A phenylalanine on a helix near the N-terminus marks this site on a thiol-disulfide isomerase, or thioredoxin, from Rhodanobacteraceae. An 86-residue minibinder gathers side chains from its second and third helices around that ring. All effects on binding described here, like the structures behind them, are computed and not measured.

Target sequence: MADTRSDLAKDLLPKPFLDQLGIPGDYRTSFEDEAGNPISYERFQAAMAKRPFDLEKDATGHRVTFKLENDAKIARQAAAKTKPKALAIQDHPFPTFHATTLDGAPVSTAVLRGKPFLASFFFAQCGPCIAETPVLSAFHQAHPDMAVVAFTFDDPATARDFVITRKLNWAVVADQAELADRAGVKVYPTLMLVDEKGVVRKAVHTDDIAPGGKPLDLPSLSAWAMDTH

Starting binder: MSRIIGGVRILEETDDKLFAELSSGTQIIIDKDDVEYYKDRGELSKAYRISILYQIFKKIELKQGVTFTDQDYSELIKFFMAEAKK

This is the structural model for those sequences.
């Protein structure tokens, strides 16, 4: 018997969450993607805030499997609900700010005026934020005429570690809890498309970009960013 | 003056924030829009709604420099569920 690991439910999630999900703490856990393939806890954890999952319990074997729901089931659920509400800042000015990027460059509402930019609000331990970084990277490379500026409430040291670990290649501004609050950012990640006049033309929680709860990908992000009403 | 919901005592309330004290004595700020975000998704599966709460509580821990105990999580879950029924 290996006593090595965090494959017991009590070692992975706090008891109140297990209680809400009806999972005894002595159950061994496993995780599956939407096709039924085994995945790591880390990959499941990154997905679980953005994609519904089901549980398959085996009381005789004292096991529980966390299964990400497939696209067909997500689509049925999404078709049954009303549209997500638009964020309140949409069609209003991006808040005035003056700051310095992690690289020491000045950045401000005045500096950004004249060109559209994608504002990304994140924090370092945000699983969905981590998961979207490759897509933001691909977007930045595919749309070099659009600046990407990321804002976090994390301190500079934490933000710098995130930049290095995730290999971000866009402007990052730390210590921006006050700016995020003025921008109305409630849940992370949030993306805002700001036009050349500094007006927020689109603002969305990232999990709302792809209808039906699908993971964010480059085509859906590009379609969202380039869609003109 | 103060009210208690799910073990969470509301010390002060502004237009957008709840200043709360947990039974552990831990004091936190709850953003009212986080409560509304959770409430607006009441039609989604329980598993998905629980994942939303997990993300909200982890954000509070990281942003406000607190570490929640199991009792703290239990109280916060009850608080959000009670508010969502309104």

Mutations are always in the binder, and target residues are identified as such. Each variant is built on and compared with the reference, the best design so far, which at first is the starting binder.

Problem: Does D31Q/A47S confer improved recognition of the target?

Solution: No; predicted recognition is essentially unaffected, and the reference stays. Position 31, on the fourth strand, loses its salt bridge to target K186. In the second helix, serine 47 trades alanine's contact with target F53 for a hydrogen bond to target D54. The changes may offset each other, or each may matter little.

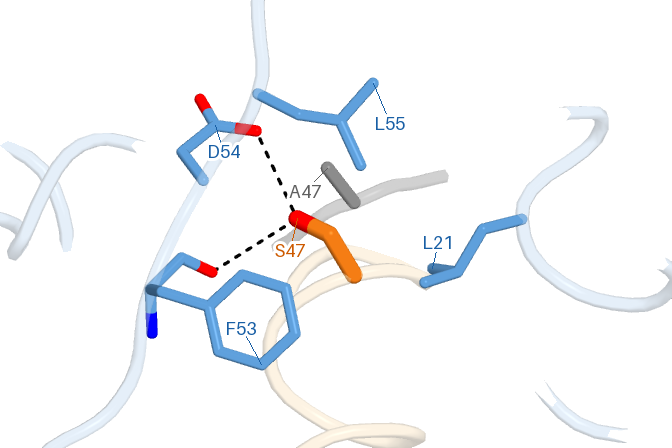
A47S beside target L21, F53, D54 and L55, with the old side chain gray, the new one orange and the target's residues blue. These views use one predicted model apiece and draw its polar contacts as dashes; only those that persist from model to model count as bonds in the text.

Problem: Is L62E expected to be affinity-enhancing or affinity-reducing?

Solution: It is expected to be enhancing, and the variant becomes the reference. Neither leucine nor glutamate at this second-helix position touches the target consistently in this comparison, so direct contacts do not explain the gain. The binder does shift, bringing its L44 against target Q77.

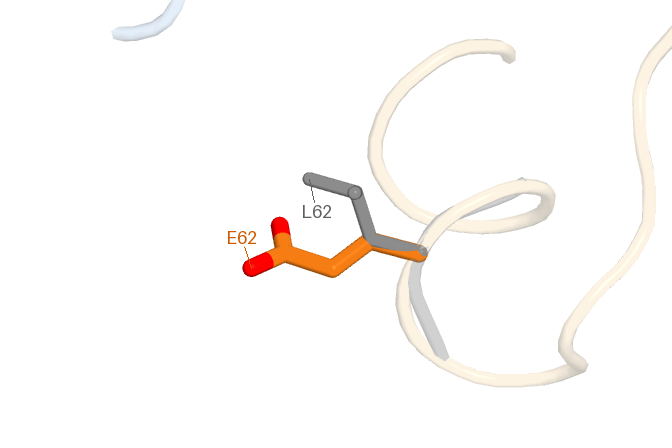
L62E, with the old binder laid onto the new pose and no target residue near enough to draw.

Problem: Does the Q71E/Y73F variant hold on to the target more tightly?

Solution: Seemingly not; its modelled grip stays similar, and neither third-helix mutation is kept. Position 71 has no lasting contact either way. Phenylalanine 73 lies against target P14, P16 and F17 just as tyrosine does, suggesting that the ring matters more than its hydroxyl. Elsewhere, binder Y48 gains a hydrogen bond to target Q77.

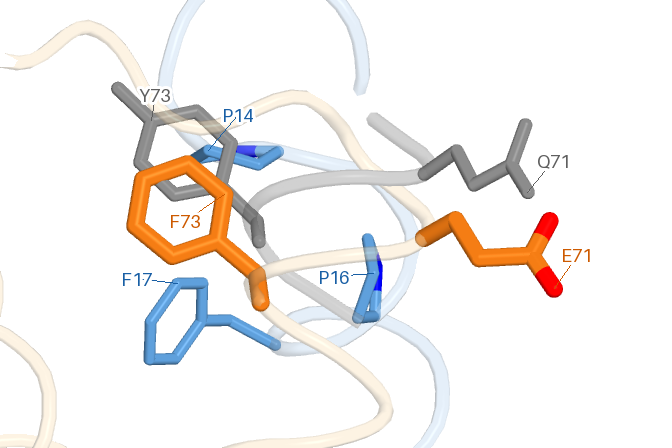
Y73F and Q71E, shown with target P14, P16 and F17.

Problem: Does E43Y/I50L raise, lower, or preserve binding to the target?

Solution: It raises predicted binding greatly, and both mutations join the reference. In the loop before the second helix, position 43 leaves target G212 and, as tyrosine, rests on target Q77, A78 and K81. A broad ring plausibly suits the alanine and the carbon stems of those polar side chains. Leucine 50, in the helix, keeps isoleucine's partners, target F17, Q20 and L21, with different branching.

The binder also resettles. Its S45 hydrogen-bonds to the backbone of target F53 and touches target D54, and its A47 meets target F53, while some contacts with target P52 and Q77 lapse. Neither mutation can be credited alone.

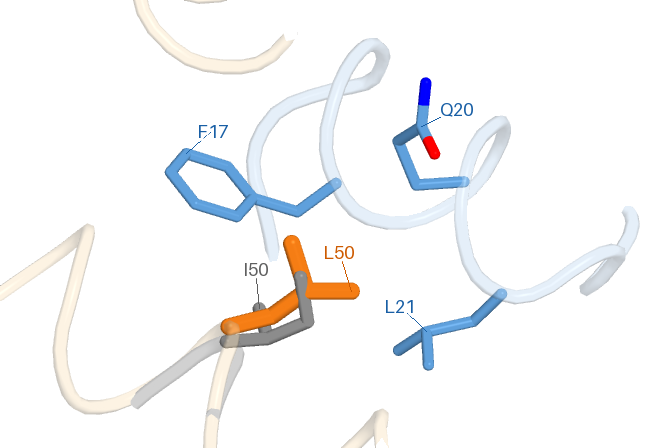
I50L among target F17, Q20 and L21, with the old binder superposed on the new pose.

Problem: With D31E/Y43N, is binding to the target tightened or loosened?

Solution: Much loosened, by the look of the model, so the variant is dropped. Glutamate 31 loses touch with target K186. Asparagine 43 still meets target K81 and hydrogen-bonds to its backbone, but no longer covers target Q77 and A78. The binder moves, and its S45 lets go of target F53 and D54. Losing the ring is a plausible cause, although D31E may contribute.

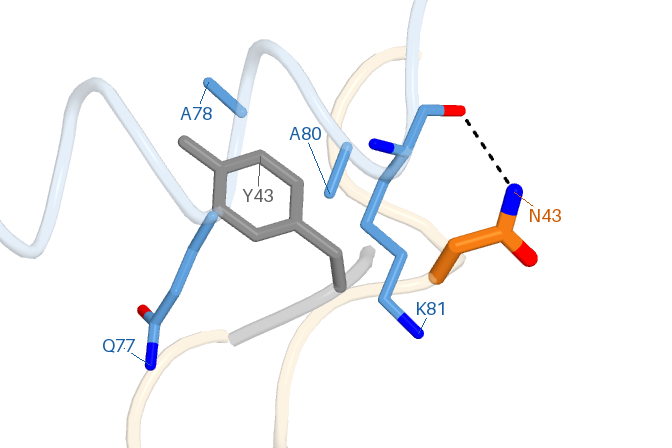
Y43N next to target Q77, A78, A80 and K81.

Problem: Is the S45Y/E62H variant worse at binding the target than the reference?

Solution: Yes, it is predicted to be far worse and is set aside. Tyrosine at loop position 45 reaches target P52 and Q77 but forfeits serine's hydrogen bond to the backbone of target F53, and binder Y48 comes off target P52 and F53. A large ring may not fit where a small hydroxyl does. However, E62 hydrogen-bonds to target Q125 in the current reference, and histidine keeps only a contact with target F153, so either mutation could be responsible.

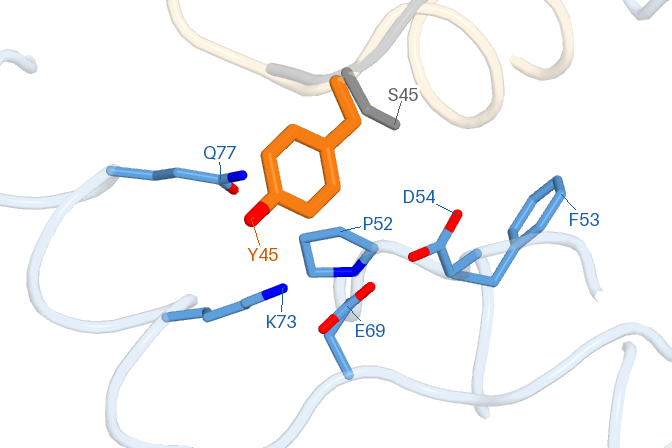
S45Y with target P52, F53, D54, E69, K73 and Q77.

Problem: Does Y54F improve recognition of the target?

Solution: No; computed recognition is about the same, and tyrosine stays. Either ring at this second-helix position sits against target P14 and F17. These partners are nonpolar, which probably explains why the hydroxyl is dispensable.

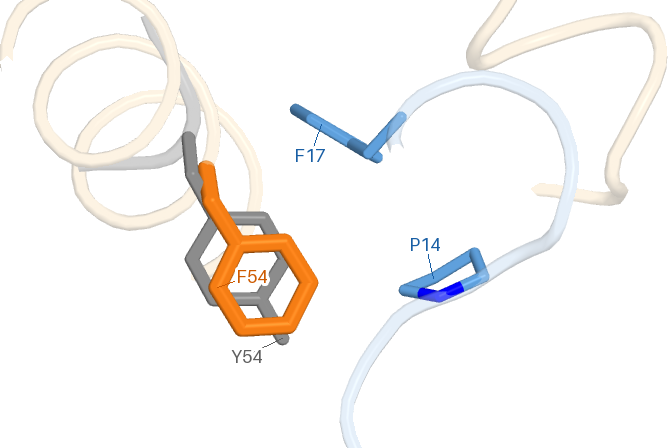
Y54F beside target P14 and F17.

Problem: Should I77Y be expected to enhance or reduce affinity?

Solution: It is expected to do neither, and is not adopted. From the third helix, isoleucine touches target P16, F17 and Q20; tyrosine gives up the proline and adds a hydrogen bond to the glutamine. As the pose adjusts, binder K46 reaches target L21, but binder L50 and M81 leave target Q20. Gains and losses appear to balance.

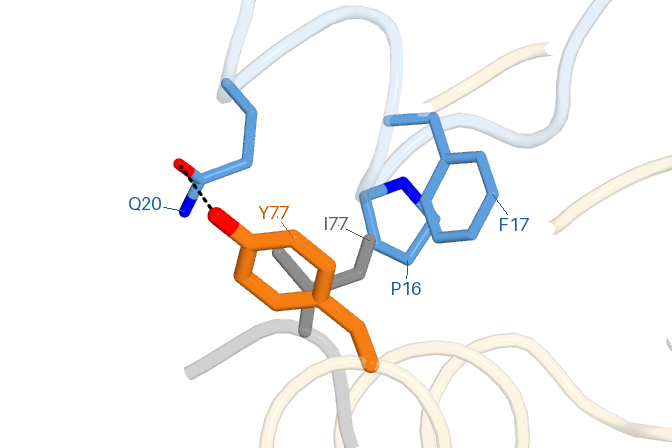
I77Y beside target P16, F17 and Q20.

Problem: Does the K46P variant grip the target more tightly?

Solution: Seemingly not; its predicted grip loosens sharply, so lysine stays. At the start of the second helix, K46 lies along target Q20 and hydrogen-bonds to both its side chain and its backbone. Proline cannot donate such bonds and only grazes target L21. The neighbouring loop suffers too as the binder shifts, with its S45 losing target F53 and D54 and its Y43 losing target Q77.

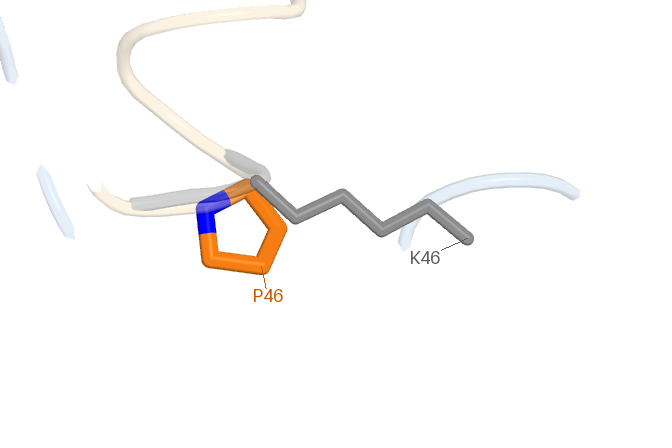
K46P, with the old binder overlaid on the new pose and no target residue within drawing range.

Problem: Is binding to the target raised, lowered, or preserved by R41E?

Solution: It is lowered greatly in the prediction, and the reference stands. Arginine 41, in the first helix, forms salt bridges with target D207 and D208, whereas glutamate finds no stable partner. Reversing the charge probably turns attraction to this acidic pair into repulsion. The pose changes, and binder Y48 slips off target F53.

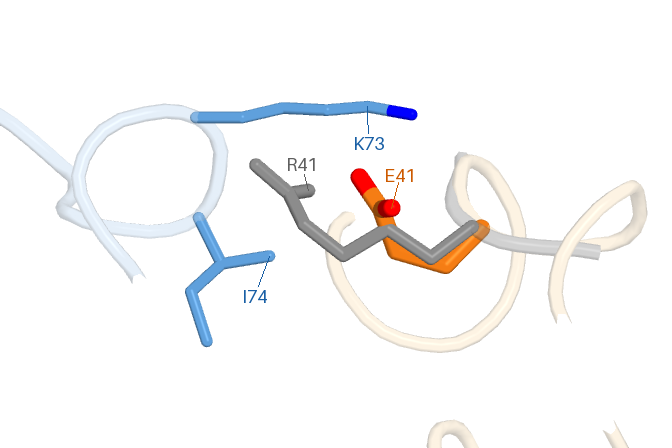
R41E with target K73 and I74, the old binder laid onto the new pose.

Problem: With Y48E/Y54F, does binding tighten or loosen?

Solution: It loosens, going by the model, and the pair is discarded. Tyrosine 48, in the second helix, rests on target R51, P52 and F53. Glutamate gains a salt bridge to target K73 but sits close to the like charges of target D54 and E69. In the altered pose, phenylalanine 54 adds contacts with target L13 and M48. Since Y54F alone is neutral, Y48E is the likelier cause, perhaps through lost packing and repulsion.

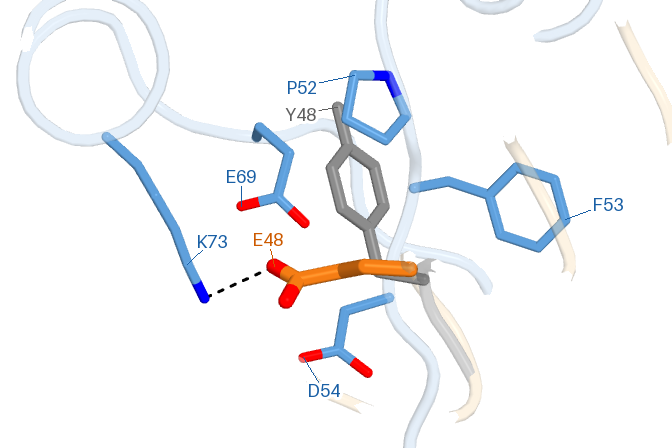
Y48E with target P52, F53, D54, E69 and K73, the old binder superposed on the new pose.

Problem: Does the K59Y variant bind the target worse than the reference does?

Solution: No, it is predicted to be better, and it becomes the reference. Lysine 59, in the second helix, touches target F123, F153 and Y188 and hydrogen-bonds to the backbone of target K186. Tyrosine makes no persistent contact, so the contacts do not account for the improvement. One guess is that holding a charge among those rings costs more than it returns.

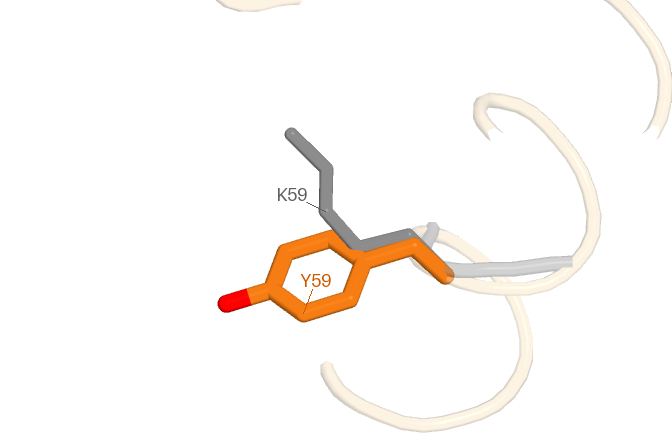
K59Y, with the old binder laid onto the new pose and no target residue close enough to show.

Problem: Does K46A confer better recognition of the target?

Solution: No, predicted recognition worsens greatly, and lysine is again retained. Alanine loses the hydrogen bonds and packing with target Q20 and merely brushes target L21 as the binder moves. Because alanine suits helices, this result suggests that the earlier loss with proline reflects the missing lysine side chain and not just a constrained backbone.

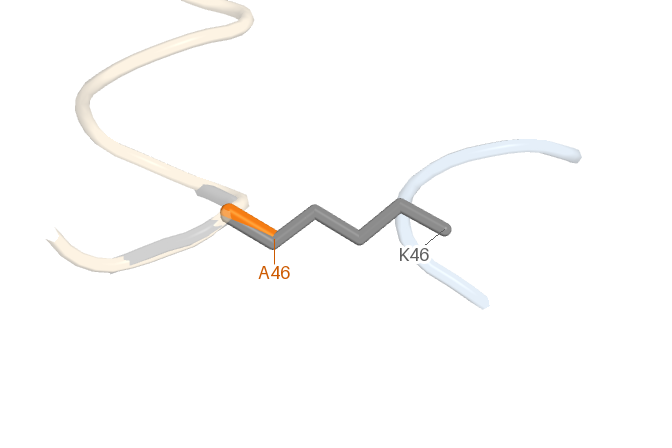
K46A, with the old binder overlaid on the new pose and no target residue near enough to draw.

Problem: Is Y48W expected to be affinity-enhancing or affinity-reducing?

Solution: It is expected to be strongly reducing, and is not kept. Tyrosine spans target P52 and F53, while tryptophan holds only the proline. The binder shifts, pulling its L44 off target P52 and its S45 off target F53 and D54. Together with the glutamate variant, this suggests that position 48 needs tyrosine's particular size and shape.

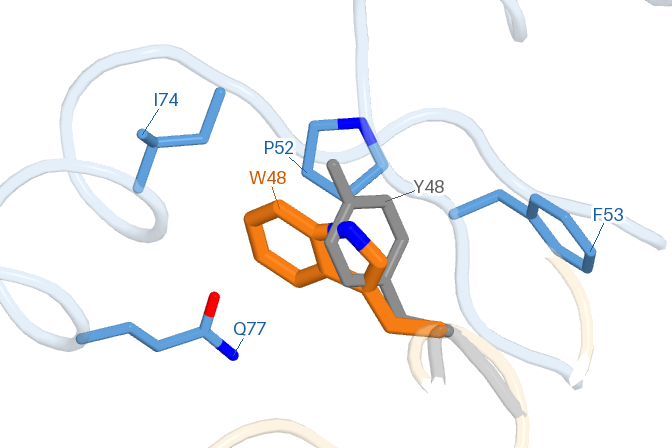
Y48W with target P52, F53, I74 and Q77, the old binder laid onto the new pose.

Problem: Does the I5T variant hold the target more tightly?

Solution: Seemingly not; its computed grip stays similar, and the reference is unchanged. Neither side chain at this first-strand position engages the target steadily. A salt bridge appears between binder E36 and target K85, without evident benefit.

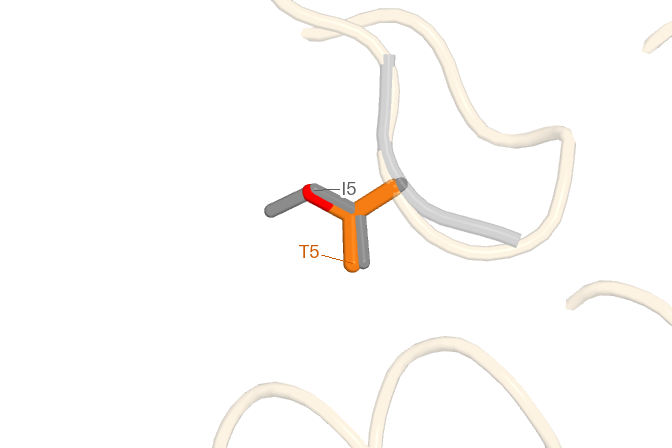
I5T, with the old binder superposed on the new pose and no target residue within drawing range.

Problem: Does K17E raise, lower, or preserve binding?

Solution: It preserves predicted binding and is not carried forward. The pose shifts, but this third-strand position has no regular target partner with either charge. That is probably why this reversal is tolerated while R41E is not.

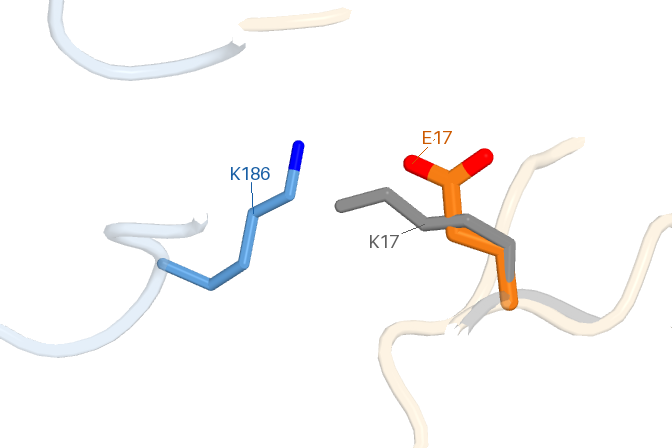
K17E with target K186, the old binder overlaid on the new pose.

Problem: With D70W, is binding to the target tightened or loosened?

Solution: Greatly loosened, by the look of the prediction, so aspartate stays. In the third helix, D70 touches target P16, and tryptophan extends to target K15 as well. Yet the binder moves: although it gains hydrogen bonds to target F53 and D54, its Y43 leaves target Q77 and K81, and its L44 leaves target P52. Bulk at one edge may lever the other edge out of place.

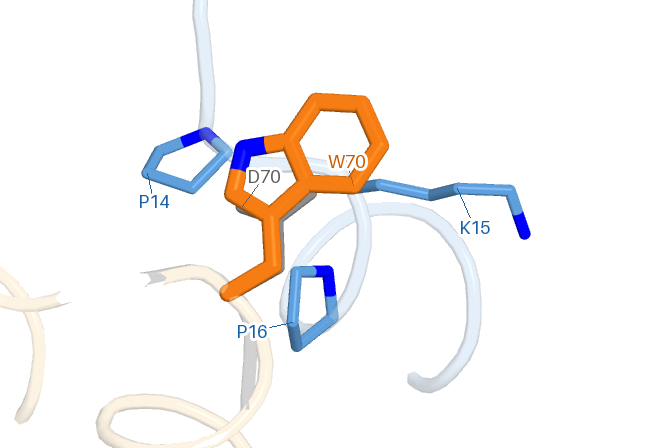
D70W with target P14, K15 and P16, the old binder laid onto the new pose.

The best design overall is E43Y/I50L/K59Y/L62E. It is predicted to bind far better than the start, and its interface is modelled with confidence.

Final binder: MSRIIGGVRILEETDDKLFAELSSGTQIIIDKDDVEYYKDRGYLSKAYRLSILYQIFKYIEEKQGVTFTDQDYSELIKFFMAEAKK

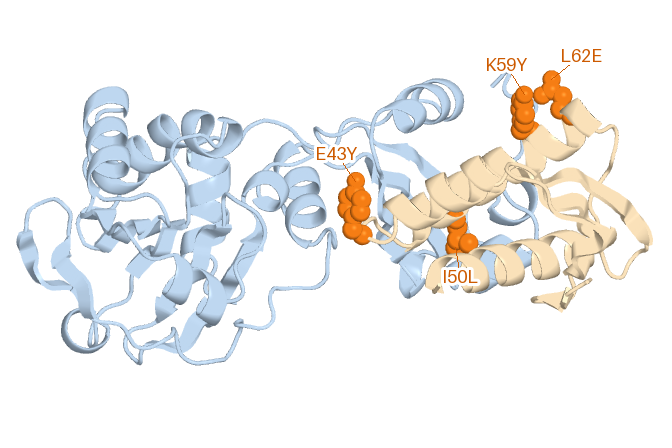
The whole final complex, with the target pale blue, the binder pale orange and the side chains that differ from the start as orange spheres.

The predictions favor a binder that covers target P14, P16, F17 and L21 with nonpolar side chains, here binder L50, Y54, F57, Y73 and I77. Phenylalanine serves about as well at 54 and 73, as does tyrosine at 77. Beside this patch, they favor lysine at 46 to hydrogen-bond with target Q20. Along target P52 to L55, they favor small residues at 45 and 47, with serine 45 bonding to the backbone, and tyrosine at 48. Tyrosine 43, whose gain is shared with leucine 50, extends the interface to target Q77, A78 and K81. Binder Y59 and E62 are favored too, though neither belongs to the final interface.

The predictions argue against removing lysine 46, placing glutamate at 41 or 48, and putting tryptophan at 48 or 70. Less certainly, since the evidence comes from paired mutations, they also discourage a bulky residue at 45 and the loss of the ring at 43.